# Shaping a nanobody against a Listeria DUF4176 protein

An exposed strand poses an awkward chemical problem. Its backbone can hydrogen-bond to water, so a binder must replace those bonds while fitting its own side chains among greasy and charged neighbours. This site on a DUF4176 domain-containing protein from Listeria presented such a strand, flanked by hydrophobic side chains and glutamate-bearing loops. All structures and binding effects described here were predicted by computation, and none was measured.

Target sequence: MLLSVGSVVYLNEGRVKIVIMTRYPLVEAENKKMYFDYMGSKFPEGLDPKQTIYFNEENIDSVVFEGYQDEEEKRYQVVLQELVKNSEYEKGAVSSILRT

Starting nanobody: QVQLQESGGGLVQAGGSLRLSCAASGFVSRIDRTGWYRQAPGKEREFVAAIRKDGITKYADSVKGRFTISRDNAKNTVYLQMNSLKPEDTAVYYCAASEVTKSGLRIYWGQGTQVTVSS

The predicted pose of the binder on its target:
């Protein structure tokens, strides 16, 4: 299961908090579409469309706050699990991005 | 933080040339790649060209042989030389830079610059 929107985390070796804005974001880099677990922005500033960070569960050092969750979020977690399971795209990783 | 500023867009006749510039400011030493993307009305944004820190370049098939990406490290500026322009090249062109860290992939975007190719 993925963290909910509004969750606040520290990333590995990061010194600033990141608020989770999106789950299963698609990113296009060099003719290749890939997905990540999350897209986030700096806390407390929030979304800046001119700069974003994409990361996966393994990039999270600690969870500071879990965002709002209700029955709608629980149902959406099932949708997210299906999206990831059936994704036609490769999962992005730091090393795979640099090789191209 | 990195800020990107595009320039050089405009109106040009088919067969003509334009050179776009993407000037980077801030903590630019950590940028691993800079590239150009474009979005025409009613279409998804598409990759055009990119240049890596080590100098390796990549191009979309639709622009190979016509467009050339280059970098001036002294000015922290990436250029897109667009030759033999066609009406289908009409789009808003966006500069994007990426920084790969142990924390993840960080992407910076410019505001976009309009390129219009008339027949």
């Amino acid at each position: 299961m993925l963290l909910s929107v509004g969750s606040v985390v520290y990333l590995n070796e990061g010194r600033v908090k990141i608020v989770i804005m999106t789950r299963y974001p698609l990113v296009e880099a060099e003719n290749k579409k890939m997905y990540f677990d999350y897209m986030g922005s700096k806390f407390p500033e929030g979304l800046d469309p001119k700069q974003t960070i994409y990361f996966n569960e393994e990039n999270i050092d600690s969870v500071v706050f879990e965002g709002y969750q209700d029955e709608e979020e629980k149902r959406y977690q099932v949708v997210l699990q299906e999206l990831v399971k059936n994704s036609e795209y490769e999962k992005g990783a730091v090393s795979s991005i640099l090789r191209t | 933080q990195v800020q990107l500023q595009e320039s050089g867009g405009g109106l040009v006749q088919a067969g003509g040339s334009l050179r776009l510039s993407c000037a980077a400011s801030g903590f630019v030493s950590r940028i691993d790649r800079t590239g150009w993307y474009r979005q025409a009305p009613g279409k998804e944004r598409e990759f055009v060209a990119a240049i890596r820190k080590d100098g390796i370049t990549k191009y979309a098939d639709s622009v190979k042989g016509r467009f050339t990406i280059s970098r001036d490290n002294a000015k922290n500026t990436v250029y897109l030389q667009m030759n033999s322009l066609k009406p289908e090249d009409t789009a808003v062109y966006y500069c994007a830079a990426s920084e790969v860290t142990k924390s993840g992939l960080r992407i910076y975007w410019g505001q976009g610059t309009q390129v219009t190719v008339s027949s």

Residues are numbered sequentially along each chain, without an antibody numbering scheme. In the starting model, the nanobody's third binding loop, CDR3, and the framework just after it paired with the target strand from Lys50 to Tyr54. CDR1, CDR2 and other framework residues gathered around target Glu30. Each mutant was made from the best design so far, the incumbent, and compared with it. Only mutations that produced a new incumbent were carried forward.

## 1. Tyr108Asp

Tyr108 in CDR3 rested against Gln51 on the target strand. With aspartate in its place, the modelled interface deteriorated, and the starting design stayed on. The mutant could not be placed reliably on the target, so its contacts were unknown. A short, charged side chain was plausibly a poor substitute for the ring's broad surface.

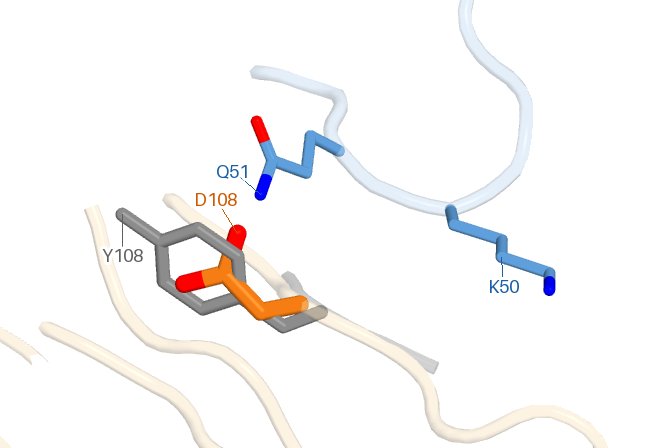
Tyr108Asp beside target Lys50 and Gln51, with the old side chain gray, the new one orange and target residues blue. Each close-up shows one of several predicted models, with close polar atoms joined by dashes; the text counts only contacts that most of the models share.

## 2. Gly104Tyr

Gly104 in CDR3 only grazed target Ile53, Tyr54, Phe55 and Val94. Tyrosine improved the modelled interface greatly, and this mutant became the incumbent. The ring settled against target Leu11 and Ile53, while binder Ala50 gained contact with target Glu30. Covering hydrophobic surface may have helped, but replacing glycine also restricts a flexible backbone, and this comparison could not separate the two effects.

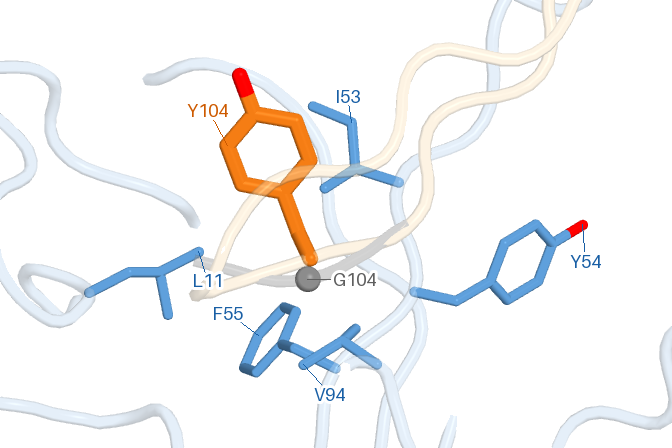
Gly104Tyr among target Leu11, Ile53, Tyr54, Phe55 and Val94.

## 3. Arg33Ala

Arg33 in CDR1 lay against target Glu30, formed a salt bridge with it, and hydrogen-bonded to target Ile97 and Thr100. Trimming it to alanine left the modelled interface about the same, so the incumbent kept arginine. Ala33 merely brushed target Thr100. Binder Ala50 lost its Glu30 contact, and the backbone of binder Lys102 gained a hydrogen bond to target Asn59. Arginine's polar bonds may only just have repaid the cost of shedding water and immobilizing a long side chain.

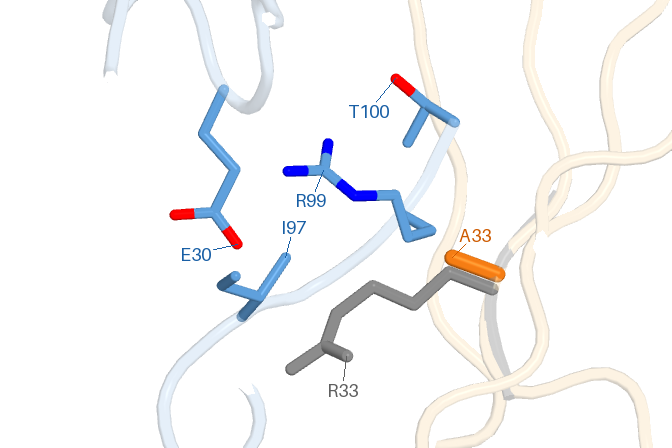
Arg33Ala with target Glu30, Ile97, Arg99 and Thr100.

## 4. Lys102Trp

In the incumbent, CDR3's Lys102 made only glancing contact with target Glu13, Asn59, Val94 and Leu98. The modelled interface deteriorated with tryptophan. Trp102 leaned on Glu13 and hydrogen-bonded through its backbone to Glu13 and Asn59, and binder Ser103 also engaged Glu13. These gains did not explain the result, although a flexible positive charge may have suited this acidic loop better than a bulky ring.

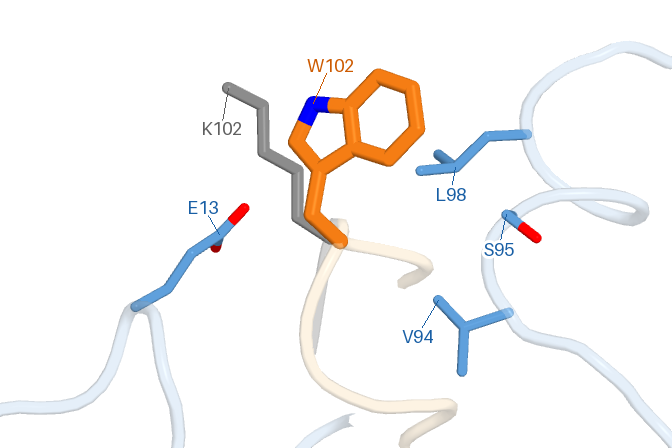
Lys102Trp near target Glu13, Val94, Ser95 and Leu98.

## 5. Leu105Ile

Leu105 in CDR3 nestled against target Phe36 and Tyr54, and its backbone paired with that of Tyr54. On switching to its isomer, isoleucine, the modelled interface deteriorated. Ile105 kept the backbone bond and Phe36, but traded packing against Tyr54 for target Val94 and Ile97. Hydrogen bonds also appeared from binder Gln1 and Phe47 to target Gln51 and Glu28, respectively. Isoleucine branches at the beta carbon, right beside the backbone, which may have hindered the fit against Tyr54.

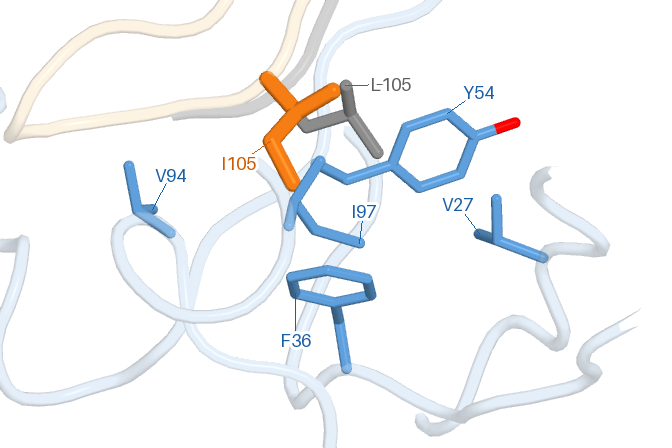
Leu105Ile amid target Val27, Phe36, Tyr54, Val94 and Ile97.

## 6. Tyr104Val

Valine replaced the CDR3 tyrosine that covered target Leu11 and Ile53. The modelled interface deteriorated, and tyrosine stayed. Val104 reached Ile53 but no longer packed against Leu11, and binder Ala50 parted from target Glu30. Either the shorter reach or the beta-branched shape could have been responsible, so size alone was not established as the cause.

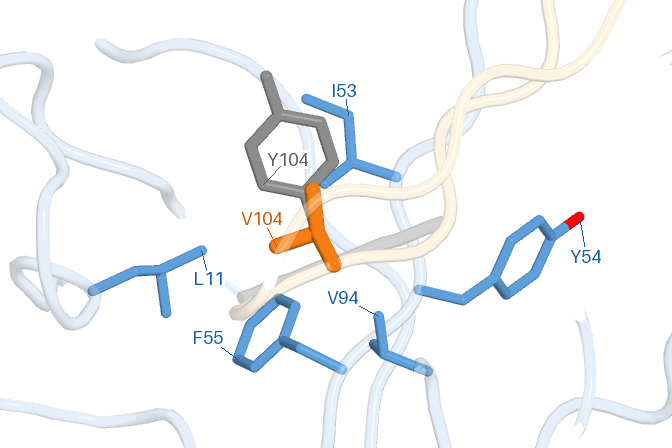
Tyr104Val facing target Leu11, Ile53, Tyr54, Phe55 and Val94.

## 7. Lys58Tyr

Lys58 in CDR2 lay alongside target Glu30 without forming a salt bridge. Tyrosine here improved the modelled interface and was carried forward. It contacted the same glutamate, while binder Ala50 ceased to, so the contacts offered no clear explanation. One possibility was that lysine paid a price for partly burying a charge that it never paired.

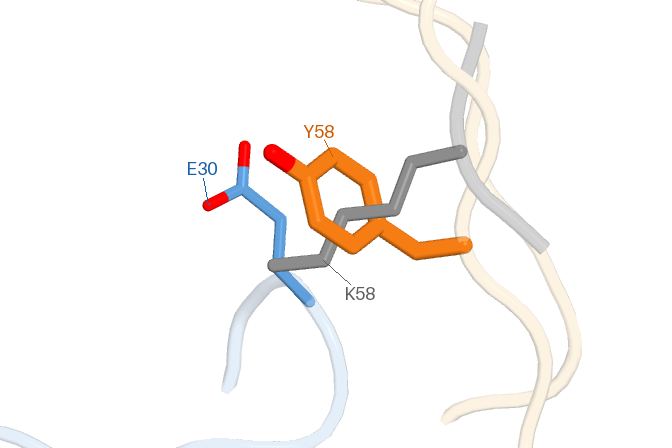
Lys58Tyr next to target Glu30.

## 8. Leu105Val

This mutation shortened the CDR3 leucine that sat against target Phe36 and Tyr54. The result was a deterioration of the modelled interface. Val105 held on to Phe36 and the backbone bond but lost its packing against Tyr54, and binder Arg33 lost a hydrogen bond to target Thr100. Valine and isoleucine had now both given up the same packing, suggesting that beta branching fitted poorly here.

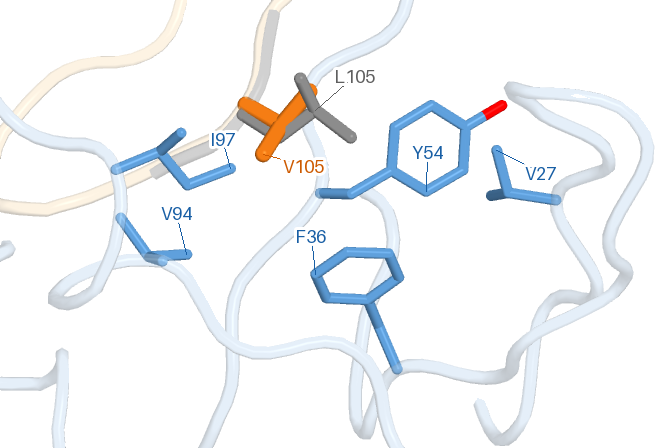
Leu105Val with target Val27, Phe36, Tyr54, Val94 and Ile97.

## 9. Arg106Gln

Arg106 in CDR3 lay across Ile53 of the target strand. When it became glutamine, the modelled interface deteriorated. Gln106 still touched Ile53, while binder Ser103 shifted its hydrogen bond from the backbone of target Asn12 to that of Glu13. Arginine offers a long hydrocarbon stem as well as a charge, and it may have covered Ile53 or positioned the loop better.

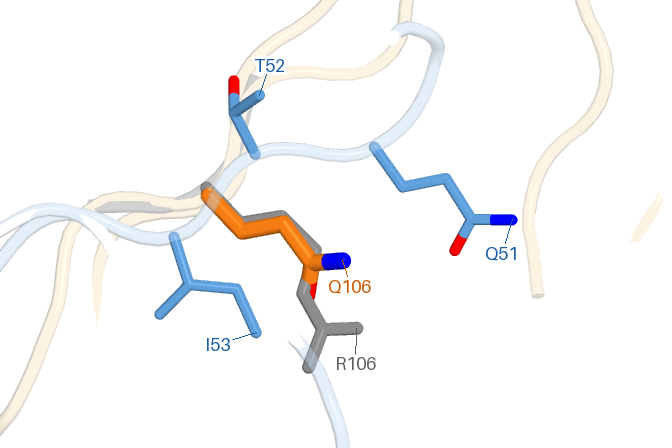
Arg106Gln alongside target Gln51, Thr52 and Ile53.

## 10. Leu105Trp

Tryptophan was the next replacement for binder Leu105, the partner of target Phe36 and Tyr54. The modelled interface was essentially unchanged, and leucine remained. Trp105 preserved those contacts and the backbone bond while extending to target Val27, Ala29 and Ile97. There appeared to be room for bulk but no reward for it. Like leucine, tryptophan lacks a beta branch, consistent with shape mattering more than size.

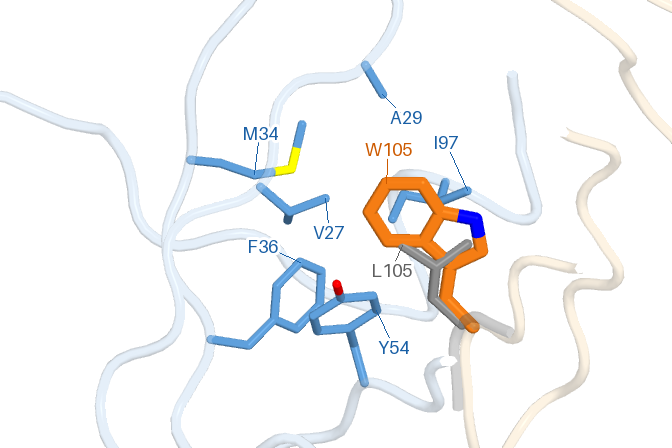
Leu105Trp among target Val27, Ala29, Met34, Phe36, Tyr54 and Ile97.

## 11. Lys102Phe + Ser103Asn + Arg106Leu

Three CDR3 residues changed together. Lys102 had skimmed target Asn59, Val94 and Leu98, Ser103 had hydrogen-bonded to the backbone of target Asn12, and Arg106 had rested on target Ile53. The modelled interface deteriorated, and all three mutations were dropped.

Phe102 remained peripheral, Asn103 kept the bond and added packing against Asn12, and Leu106 touched both Ile53 and target Gln51. Binder Arg33 lost its bond to target Thr100. Removing positive charges or exposing a greasy ring may have been costly, but no single mutation could be blamed.

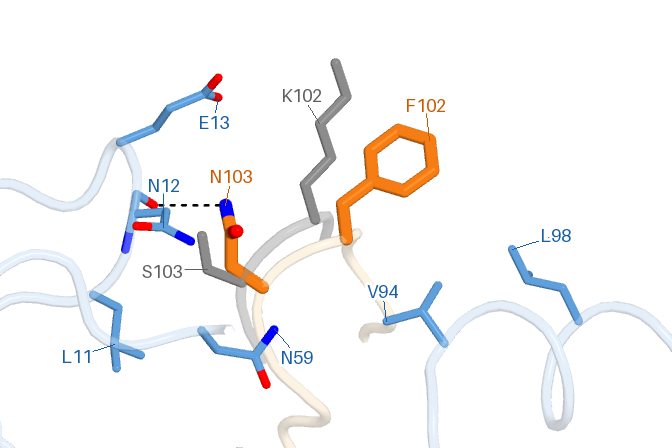
Lys102Phe + Ser103Asn near target Leu11, Asn12, Glu13, Asn59, Val94 and Leu98.

## 12. Ser103Arg

Binder Ser103, whose hydroxyl bonded to the backbone of target Asn12, was now changed alone. With arginine, the modelled interface deteriorated. Yet Arg103 retained the bond, packed against target Leu11, Asn12 and Glu13, and formed a salt bridge with Glu13. The richer contacts did not account for the outcome. Perhaps ordering and desolvating arginine cost more than they returned.

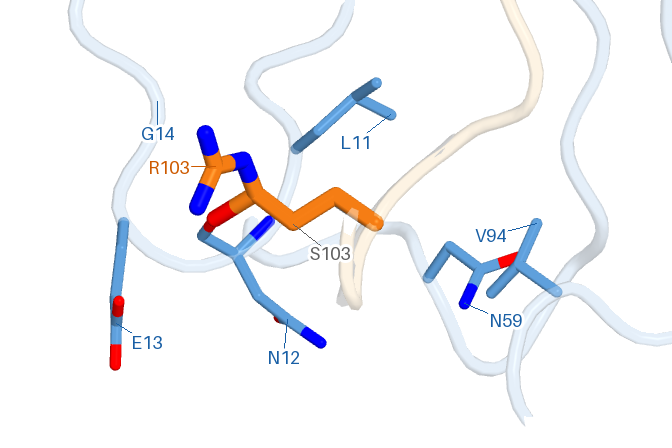
Ser103Arg beside target Leu11, Asn12, Glu13, Gly14, Asn59 and Val94.

## 13. Tyr104Ser

Serine removed the CDR3 ring that rested on target Leu11 and Ile53. The modelled interface held roughly steady, and the incumbent kept tyrosine. Ser104 made only faint contacts, while binder Lys102 gained a salt bridge with target Glu13 and binder Ser103 packed against target Asn12.

The ring was therefore dispensable in the model. Those neighbours may have compensated, or this position may chiefly have needed a residue less flexible than glycine and free of valine's beta branch.

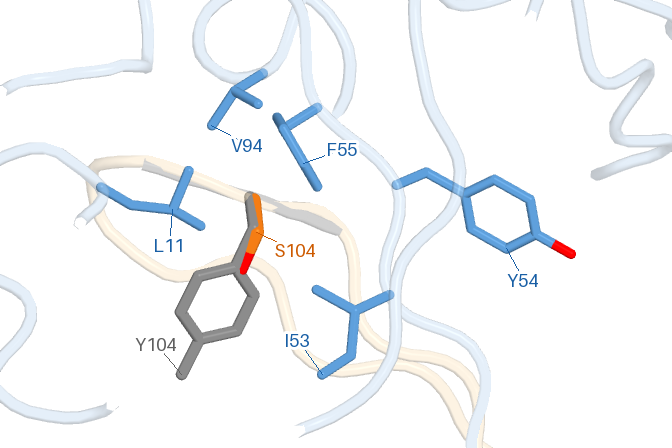
Tyr104Ser with target Leu11, Ile53, Tyr54, Phe55 and Val94.

## 14. Arg33Leu + Tyr58Ala + Ser98Leu

This mutant altered every CDR. Arg33 had formed a salt bridge with target Glu30 and a hydrogen bond with target Thr100, Tyr58 had leaned on Glu30, and Ser98 had lacked a consistent target partner. Together the mutations improved the modelled interface, giving a new incumbent.

Leu33 touched target Glu30 and Leu98, Ala58 still met Glu30, and the binder's new Leu98 grazed target Ala29. Meanwhile Arg52, unchanged in CDR2, left target Thr100, formed a salt bridge with Glu30, and both packed against target Leu98 and bonded to its backbone. The mutations may have made room for Arg52 to take over, though their separate contributions were unresolved.

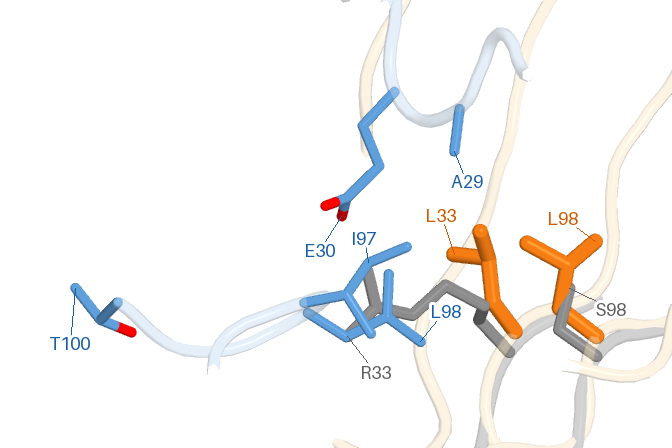
Arg33Leu + Ser98Leu among target Ala29, Glu30, Ile97, Leu98 and Thr100.

## 15. Val100Ala

Val100 in CDR3 pressed against Ile97 and Leu98 in the target's C-terminal loop. The modelled interface deteriorated when it was cut back to alanine. Ala100 kept only target Leu98. Binder Asp32 gained contact with that leucine, but binder Arg52 lost its packing and hydrogen bond there. Valine's methyl groups probably filled a hydrophobic gap and helped hold the target loop in place.

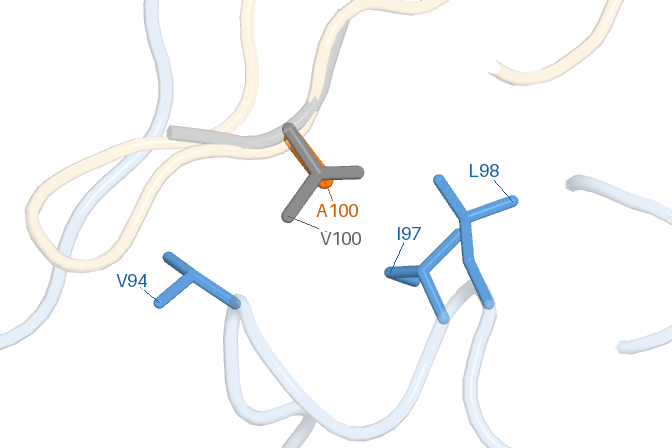
Val100Ala against target Val94, Ile97 and Leu98.

## 16. Leu33Ala

Leu33 in CDR1 contacted target Glu30 and Leu98. Shrinking it to alanine improved the modelled interface, and the mutation was kept. Ala33 still touched target Leu98 but released Glu30, and binder Leu98 now packed against target Leu98. A smaller side chain may have let these hydrophobic groups settle together without crowding the glutamate. Alanine had only matched arginine in an earlier background, so its advantage seemed to depend on its neighbours and on what it replaced.

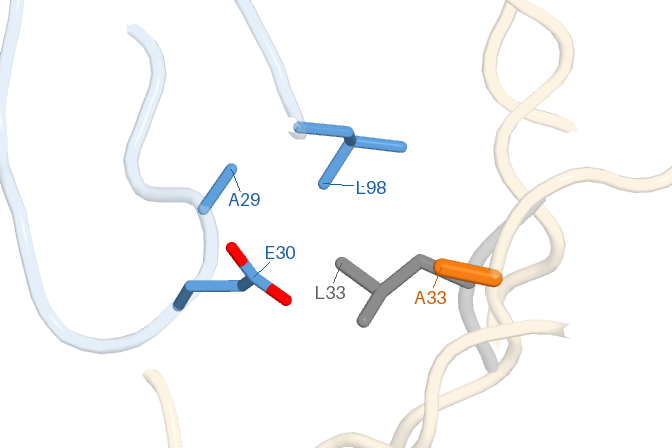
Leu33Ala near target Ala29, Glu30 and Leu98.

## The final design and what this target favored

The last incumbent was the best design overall. It differed from the start by Arg33Ala + Lys58Ala + Ser98Leu + Gly104Tyr, and its modelled interface was greatly improved and confidently predicted.

Final nanobody: QVQLQESGGGLVQAGGSLRLSCAASGFVSRIDATGWYRQAPGKEREFVAAIRKDGITAYADSVKGRFTISRDNAKNTVYLQMNSLKPEDTAVYYCAALEVTKSYLRIYWGQGTQVTVSS

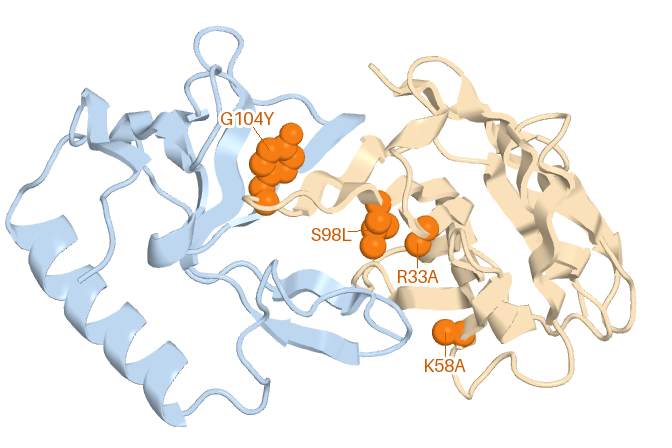
The whole final complex, with the target pale blue, the binder pale orange and side chains that differ from the start as orange spheres.

The predictions favored a binder built on backbone pairing, with Leu105, Ile107 and Trp109 bonded to target Tyr54, Thr52 and Lys50, respectively. Along this stretch, binder position 105 suited a hydrophobic residue without a beta branch, either leucine or tryptophan, and 104 suited tyrosine or serine. Arg106 was preferred over glutamine, despite lying near target Lys42 in the final model, and Tyr108 over aspartate. Flexible Lys102 and small, polar Ser103 were best left alone.

Around target Glu30 and the C-terminal loop, the predictions favored a small residue at binder position 33 and valine's hydrophobic bulk at 100, with Arg52 supplying the salt bridge and framework Tyr37 and Phe47 holding target Glu28. Binder Ala58 and Leu98 belonged to this arrangement, although neither was tested alone.

The predictions argued against glycine at binder position 104, beta branching at 104 or 105, bulky replacements at 102 or 103, and shortening 100, 106 or 108. Additional contacts alone were an unreliable guide to a better modelled interface.